Reshaping a nanobody against isopentenyl-diphosphate Delta-isomerase

The starting design is a 126-residue nanobody that sits against isopentenyl-diphosphate Delta-isomerase from Mycobacteriales, mainly through its CDR3 loop. Every structure and binding outcome here is a computer's informed guess, with nothing measured.

Target sequence: MIIHNERRLPVAPKQPPLTADSEHVVLLDDALLPAGSAPKATVHDAETPLHLALSCYLFDQDRRLFVSQRARSKLTWPGVVTNSACGHPLPGEPLHHAARRVVRRELGCEIRELSTVLPHFSYRAVSSANIVEWEYCPVVVARVDSRELSPNPEEVEGGLWLRWDSFVELARQPEAMGLSPWCRLQMKELGEHQAPYERADRTNELPGYLQ

Starting nanobody: QVQLVESGGGLVQPGGSLRLSCAASGSIGSLLSSGWYRQAPGKQRELVAHIKSDGSTRYADSVKGRFTISRDNAKNTVYLQMNSLKPEDTAVYYCNENRMEVVDPNREIYLIRNSWGQGTQVTVSS

Modelled complex:
């Protein structure tokens, strides 16, 4: 089981917004079917329930990956180096719609091509502060125009554009990179011999509620 | 490494105007975008206005029609013209820039760096 990197809530908001834009995560049963929802702001603790997420790997027009560093102001995993973007589908939201929304909000990019490469990926990790993360987290690959990149500074501290093979080489020492536990597990499943954009689109393997 | 310095804040009566400036200096790369954010006491920091290197802009709904973001590339300075100021515009205003640096052109490694200024106080009161 993946042991956490440092997980801290450095600054907790007094209250989450109560508007229609308040973010909720989709809770899942053990068959990975929707079983309610919970406010994102309060869902993570020592008994975090299984919930729905996504991870995105963005490649630009020259096939370079954007590797992001999470903003130091984020409540969870601040400053951690990871895949391009992560987020949570809203209740009833198809996976690809959520990916476009998350990438637009976090990185300012419009996705040109999108595929699902790890439709069954899930993970559970425990921080040293005994905070649990437990997600069914399909992985998508997206093509973007790097000239559109406009990171939201509340989500992204910065990052690198680099070729996949360079990232694989750097990730052989993931503790030195400060690489997120989910990105390390995802890279292990993606393998070293094939770039993610070369993998078959497996969107048809997603549960119906994500299609 | 880029350093951002805001100026132009102050005390102004409702209905008044201020022009904020944010000058970038130091070792700088290519500009991707600039933005103004604000944080009122007890509130979360929020986007006010944003401008990409291609000139496209975006504004918070609460300031549309009253505030204008612009940039002088020769001076590496982004501006926020604030007109028809209201007491609810009272906040510390921060500028933010995203820039790209070439780390290794032969290995095609490019660094994206987010930079914040220290903030300038704007107070709107009678």
């Amino acid at each position: 089981m993946i042991i956490h990197n440092e997980r801290r809530l450095p600054v907790a908001p007094k209250q989450p917004p109560l508007t229609a834009d308040s973010e909720h995560v989709v809770l899942l049963d053990d068959a990975l079917l929707p079983a309610g929802s919970a406010p994102k702001a309060t869902v993570h603790d020592a008994e975090t329930p299984l919930h729905l997420a996504l991870s995105c790997y963005l490649f630009d027009q020259d096939r370079r990956l954007f590797v992001s560093q999470r903003a130091r102001s984020k409540l969870t995993w601040p400053g951690v180096v990871t895949n391009s973007a992560c987020g949570h589908p809203l209740p009833g939201e198809p996976l690809h719609h959520a990916a476009r929304r998350v990438v637009r909000r976090e990185l300012g990019c419009e996705i040109r091509e999108l595929s699902t490469v790890l439709p069954h990926f899930s993970y559970r990790a425990v921080s040293s502060a005994n905070i649990v993360e437990w997600e069914y987290c399909p992985v998508v690959v997206a093509r973007v125009d790097s000239r559109e990149l406009s990171p939201n500074p509340e989500e992204v501290e910065g990052g690198l554009w680099l070729r996949w093979d360079s990232f694989v080489e750097l990730a052989r020492q993931p503790e030195a990179m400060g690489l997120s536990p989910w990105c390390r597990l995802q890279m292990k499943e993606l393998g070293e011999h094939q770039a993610p954009y070369e993998r078959a689109d497996r969107t048809n393997e997603l549960p119906g509620y994500l299609q | 490494q880029v350093q951002l310095v805001e100026s132009g804040g102050g005390l102004v009566q409702p209905g008044g105007s201020l022009r904020l400036s944010c000058a970038a200096s130091g070792s700088i790369g290519s500009l991707l975008s600039s933005g103004w954010y604000r944080q009122a006491p007890g509130k979360q920091r929020e986007l006010v206005a944003h401008i990409k290197s291609d000139g496209s802009t975006r504004y918070a709904d609460s300031v549309k029609g009253r505030f204008t973001i612009s940039r002088d590339n020769a001076k590496n300075t982004v501006y926020l013209q604030m007109n028809s100021l209201k007491p609810e515009d009272t906040a510390v205003y921060y500028c933010n820039e995203n820039r790209m640096e070439v780390v290794d052109p032969n290995r095609e490694i490019y660094l994206i760096r987010n930079s914040w200024g220290q903030g300038t106080q704007v107070t709107v009161s009678s």

Numbering is sequential along each chain, with no antibody scheme. The nanobody's Y110 and I112 pair backbone to backbone with the target strand at W161 and G159, while its E108 forms salt bridges with target R64 and R163. Other CDR and framework residues meet the target loop from S150 to E154. Each mutant is built on the incumbent, the best design so far, and compared with it.

Q: Which direction does binding move with N98->R/N106->S/R107->G?

A: Sharply downward, by prediction. The nanobody's N98 had packed against target P151 and hydrogen-bonded to its backbone, while N106 and R107 contributed little contact. The mutant finds no reliable pose, so the blame cannot be assigned, and the starting design stays.

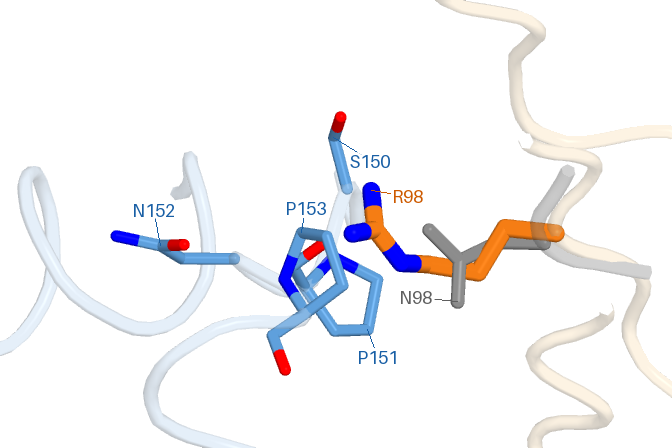
N98->R laid onto the earlier pose, with the old side chain gray, the new one orange and target S150 to P153 blue. In every panel, a dashed line is a polar contact in that particular model; a bond that most other predictions lack is treated as absent in the text.

Q: Can you tell me whether S33->R damages the interface?

A: No, binding is predicted to benefit. In CDR1, arginine keeps serine's hydrogen bond to target S150 and adds one to the P151 backbone. Its reach plausibly helps, although the nanobody's H50 and N98 lose their bonds to that loop. R33 joins the incumbent.

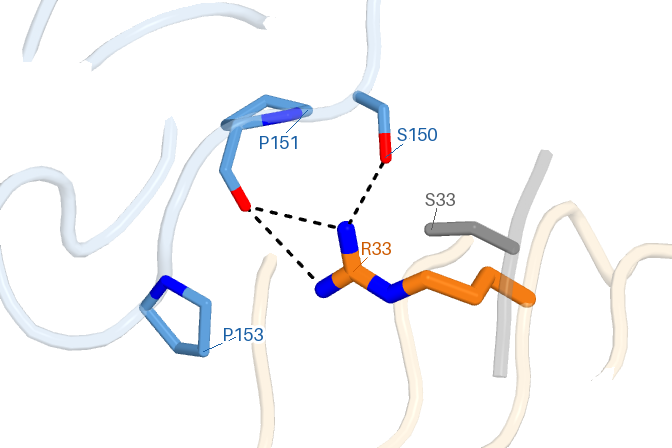
S33->R beside target S150, P151 and P153.

Q: Would N98->F/L111->R hurt how the nanobody sticks?

A: No, it should help, according to the model. In CDR3, N98 had come to graze target P151, whereas phenylalanine covers P151, N152, P153 and V156 in a shifted pose. R111 rests on target L160 as leucine did. Aromatic rings suit proline surfaces, making F98 the likelier contributor, but this mutant cannot separate the two. Both carry forward.

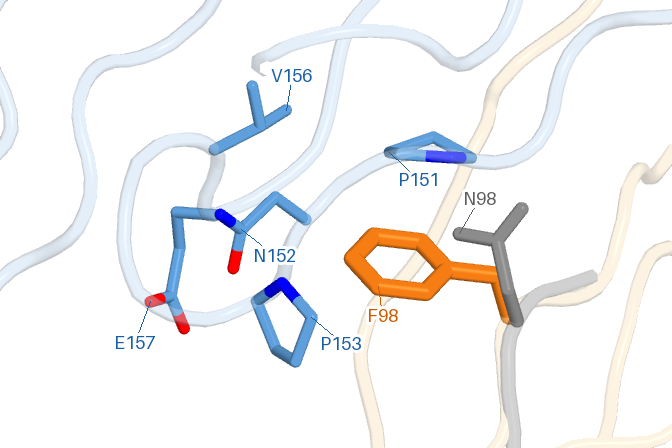
N98->F near target P151, P153 and V156, with the old binder laid onto the new pose.

Q: Which way does binding go with L32->F/R111->T?

A: Predicted binding falls steeply. F32 in CDR1 packs against target L149, which leucine only brushed, and T111 keeps the contact with target L160. But the pose moves: the nanobody's I112 loses target L149 and W161, and F98 loses V156. The new ring may compete with CDR3 for room. Neither replacement is kept.

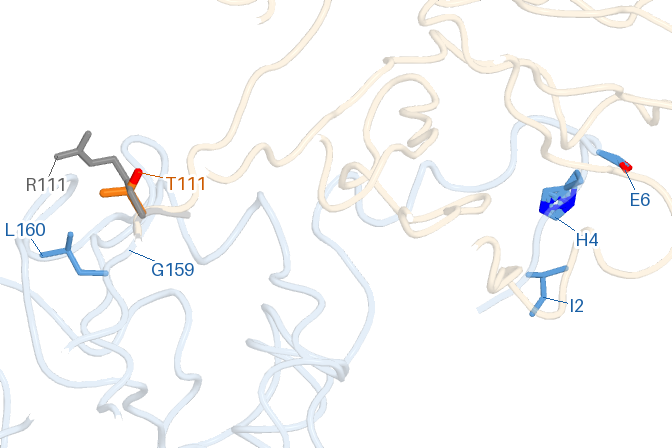
R111->T near target I2, H4, E6, G159 and L160.

Q: Does R33->S/I112->V damage the interface?

A: No, the model expects a gain. Restoring serine gives up the hydrogen bond to target P151, while the smaller V112 lets go of target W161 but keeps F66, L149 and the backbone pairing with G159. The nanobody resettles, with H50 bonding to target S150 and K52 to the target G108 backbone. That better-anchored CDR2 may explain the gain, and both replacements enter the incumbent.

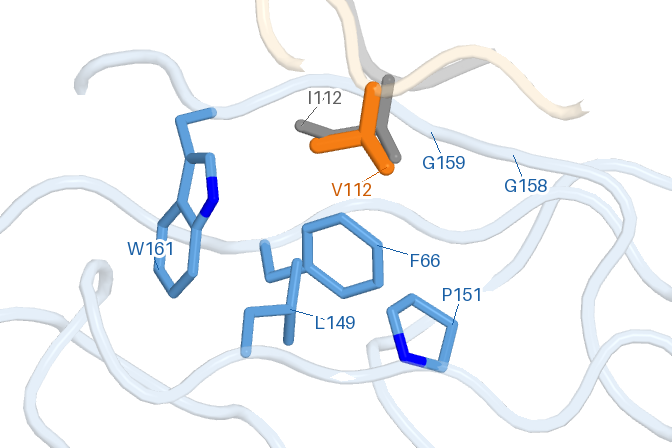
I112->V among target F66, L149, P151, G159 and W161.

Q: Would F98->I weaken the nanobody's hold?

A: Yes, it's predicted to hurt badly. Phenylalanine spans target P151 and P153, but isoleucine reaches only P151, and the pose shifts. This lone replacement suggests that being hydrophobic is not enough without the ring's breadth. F98 stays.

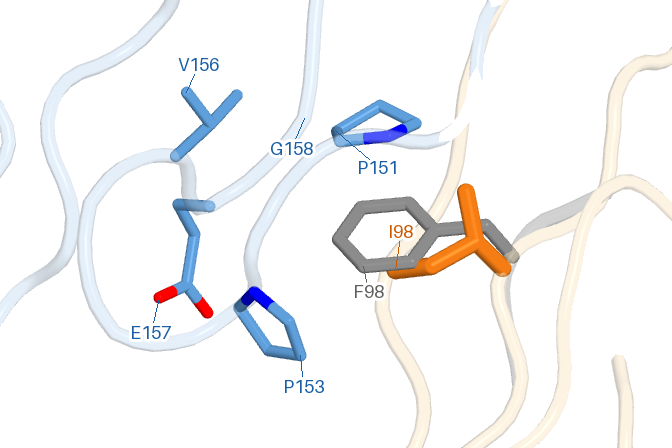
F98->I beside target P151, P153 and V156.

Q: Where does binding move with R107->Y/Y110->D?

A: Nowhere much; the prediction is about flat. Position 107 remains at the fringe. D110 keeps the backbone pairing with target W161 and trades tyrosine's packing on R64 and W161 for a salt bridge to R64. The nanobody's E108 loses its own bridge to that arginine, so the charge pair seems merely to relocate. The incumbent stands.

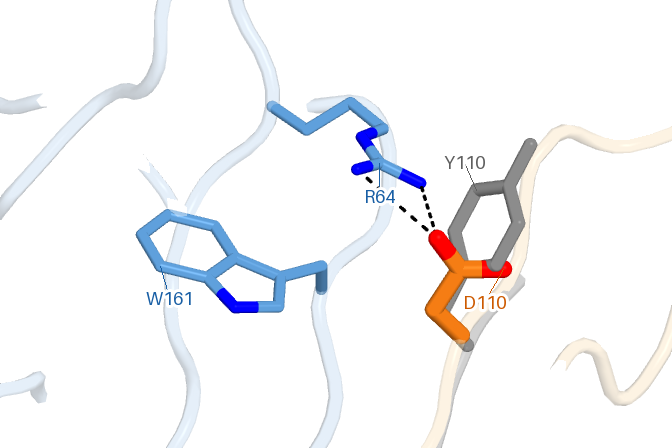
Y110->D beside target R64 and W161.

Q: Can you say whether R107->H harms the interface?

A: No, predicted binding roughly holds. Arginine only skims target R163 and S166, and histidine finds no lasting partner, so there was probably little to lose. The replacement is not adopted.

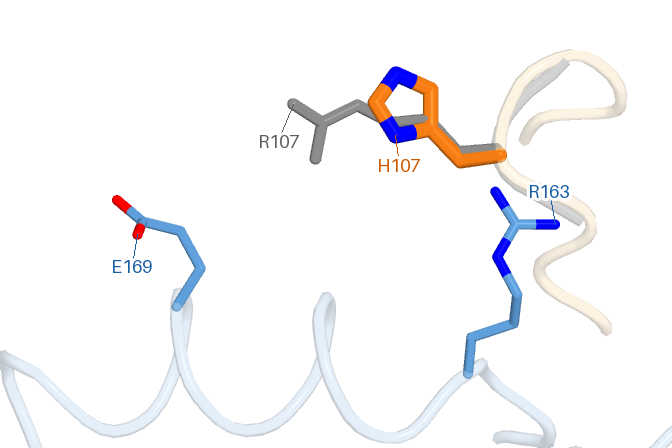
R107->H near target R163 and E169.

Q: Would N96->L hurt binding?

A: Yes, the model expects weaker binding. At the base of CDR3, both asparagine and leucine pack against target P153. The pose shifts, but the contacts do not explain the loss. N96 stays.

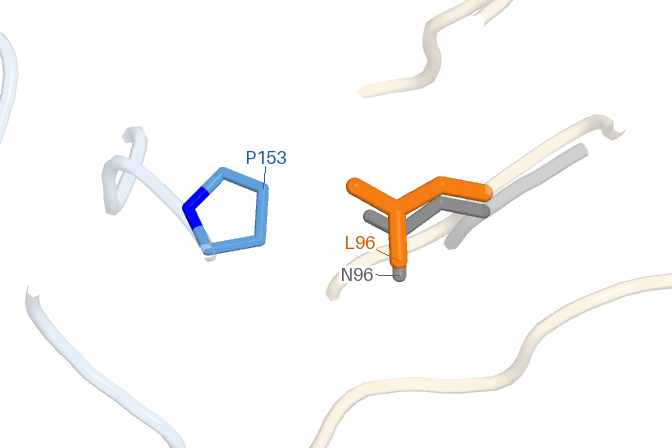
N96->L beside target P153.

Q: Which direction does binding take with R107->P/Y110->W/V112->L?

A: Downward, in the model. P107 stays peripheral, and W110 keeps target W161 but loses R64. L112 retains target F66 while exchanging L149 for P151 and G158. The backbone pairing survives, yet the nanobody's K52 loses target G108. The bulkier side chains may pull the nanobody off its seat, though none is tested alone. All are dropped.

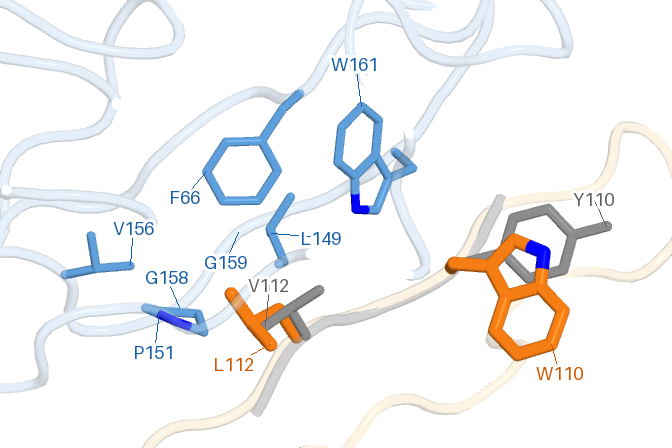
V112->L/Y110->W near target F66, L149, P151, G158 and W161.

Q: Does F98->L damage the interface?

A: Yes, predicted binding suffers heavily. Like isoleucine, leucine holds target P151 and misses P153. As the pose changes, the nanobody's H50 and K52 also lose their grip on target S150 and G108. The ring appears to position the whole nanobody, and it stays.

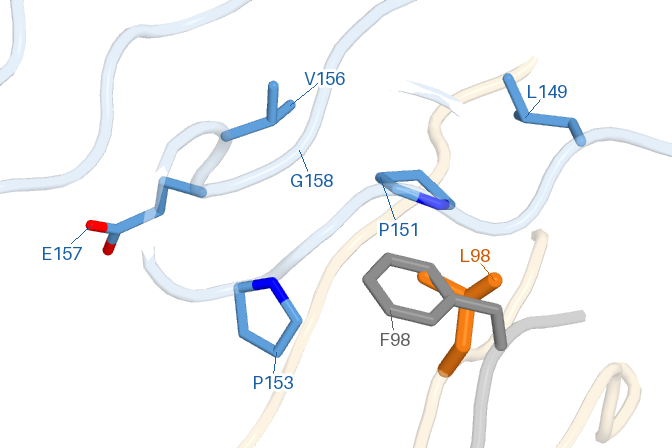
F98->L beside target L149, P151, P153 and V156.

Q: Would R107->G/I109->T/Y110->L hurt how the nanobody sticks?

A: No, it is expected to help. G107 forms a backbone hydrogen bond to target R64, where arginine had none. T109 makes only glancing contact, as isoleucine did, and L110 preserves tyrosine's packing on target R64 and W161, plus the backbone pairing. Glycine's flexibility may let the loop settle against R64, even as the nanobody's E108 loses its salt bridge there. The credit is shared, and all three carry forward.

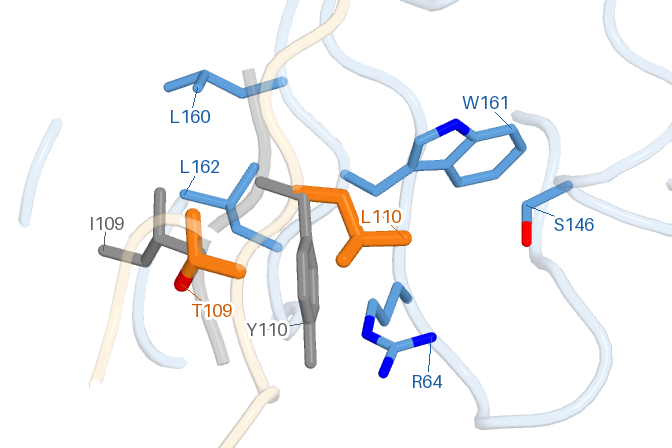
Y110->L/I109->T near target R64, L160, W161 and L162.

Q: Which way does binding move with M100->Y/T109->M?

A: The prediction points down. In CDR3, M100 packed against target S146; tyrosine hydrogen-bonds to that backbone and both bonds to and packs against W161. M109 adds firmer contact with target L160 and L162, while the nanobody's R111 loses L160. The mostly richer contacts do not account for the decline, and the incumbent remains.

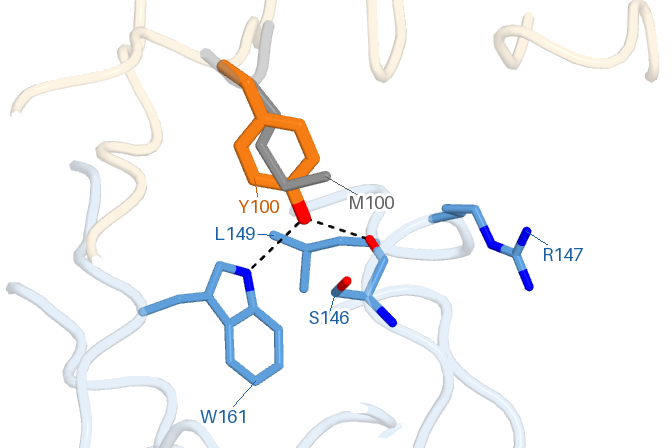
M100->Y near target S146, R147, L149 and W161.

Q: Can you tell me whether N96->D/F98->L/G107->I damages the interface?

A: Yes, severely in the model, which finds no dependable pose. The replacements remove the ring over the target prolines, put a charge beside target P153 and stiffen the backbone that bonded to target R64. F98->L was already costly alone, so the others cannot be judged. None is kept.

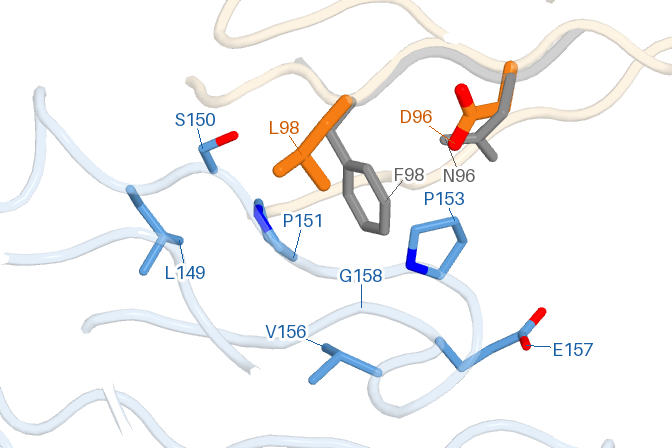
F98->L/N96->D laid onto the earlier pose, near target S150, P151 and P153.

Q: Would S33->F/L110->G loosen the nanobody's hold?

A: Yes, a large loss is predicted. F33 packs against target S150 and P151, which serine only brushed, but the pose shifts and the CDR2 hydrogen bonds to target S150 and G108 disappear. G110 keeps the backbone pairing but has no side chain to pack on target R64 and W161. Either change could be responsible, and both are dropped.

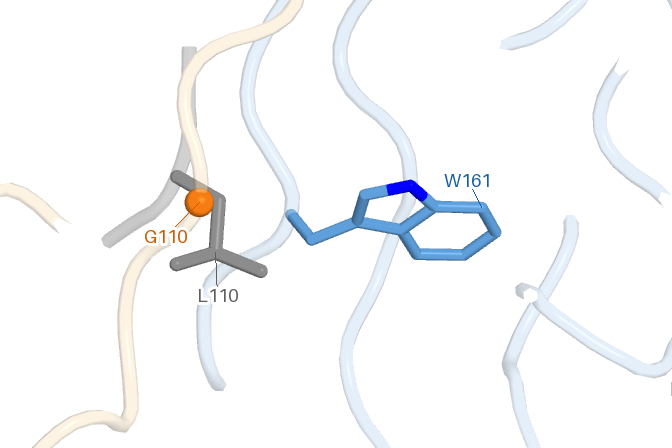
L110->G beside target W161, with the old binder laid onto the new pose.

The best design overall carries N98->F/R107->G/I109->T/Y110->L/L111->R/I112->V, with position 33 back at serine. It is predicted to bind far better than the start, through a confidently modelled interface.

Final nanobody: QVQLVESGGGLVQPGGSLRLSCAASGSIGSLLSSGWYRQAPGKQRELVAHIKSDGSTRYADSVKGRFTISRDNAKNTVYLQMNSLKPEDTAVYYCNEFRMEVVDPNGETLRVRNSWGQGTQVTVSS

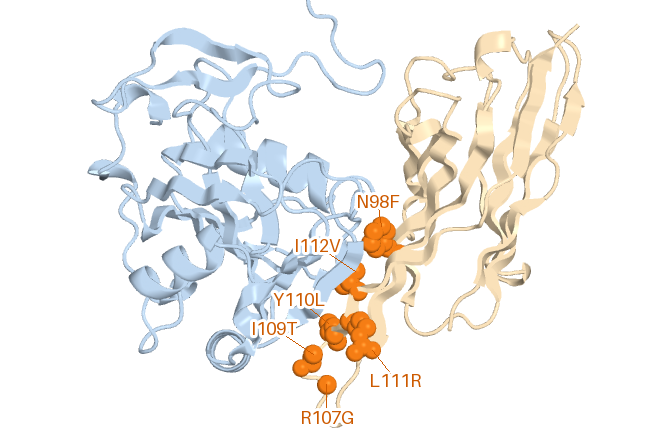
The final complex, with the target pale blue, the nanobody pale orange and side chains that differ from the start as orange spheres.

So what does this target want? The predictions most clearly favor phenylalanine at nanobody position 98, spanning target P151 and P153, with N96, Y37 and W116 also gathered around P153. They favor backbone pairing from positions 110 and 112 to target W161 and G159. Along that strand, the preferred combinations have a moderate hydrophobe at 110 against target R64 and W161, and a compact valine at 112 against F66 and L149. A flexible glycine at 107 accompanies backbone bonding to target R64, while the nanobody's H50, K52 and R45 supply polar anchors to target S150, G108 and E154.

The predictions argue against isoleucine or leucine at 98 and leucine at 96. More tentatively, since these came in combinations, they disfavor aromatics at 32, 33 and 100, threonine at 111, leucine at 112, and glycine or tryptophan at 110. Extra contacts alone are a poor guide here, especially when they come at the expense of existing anchors.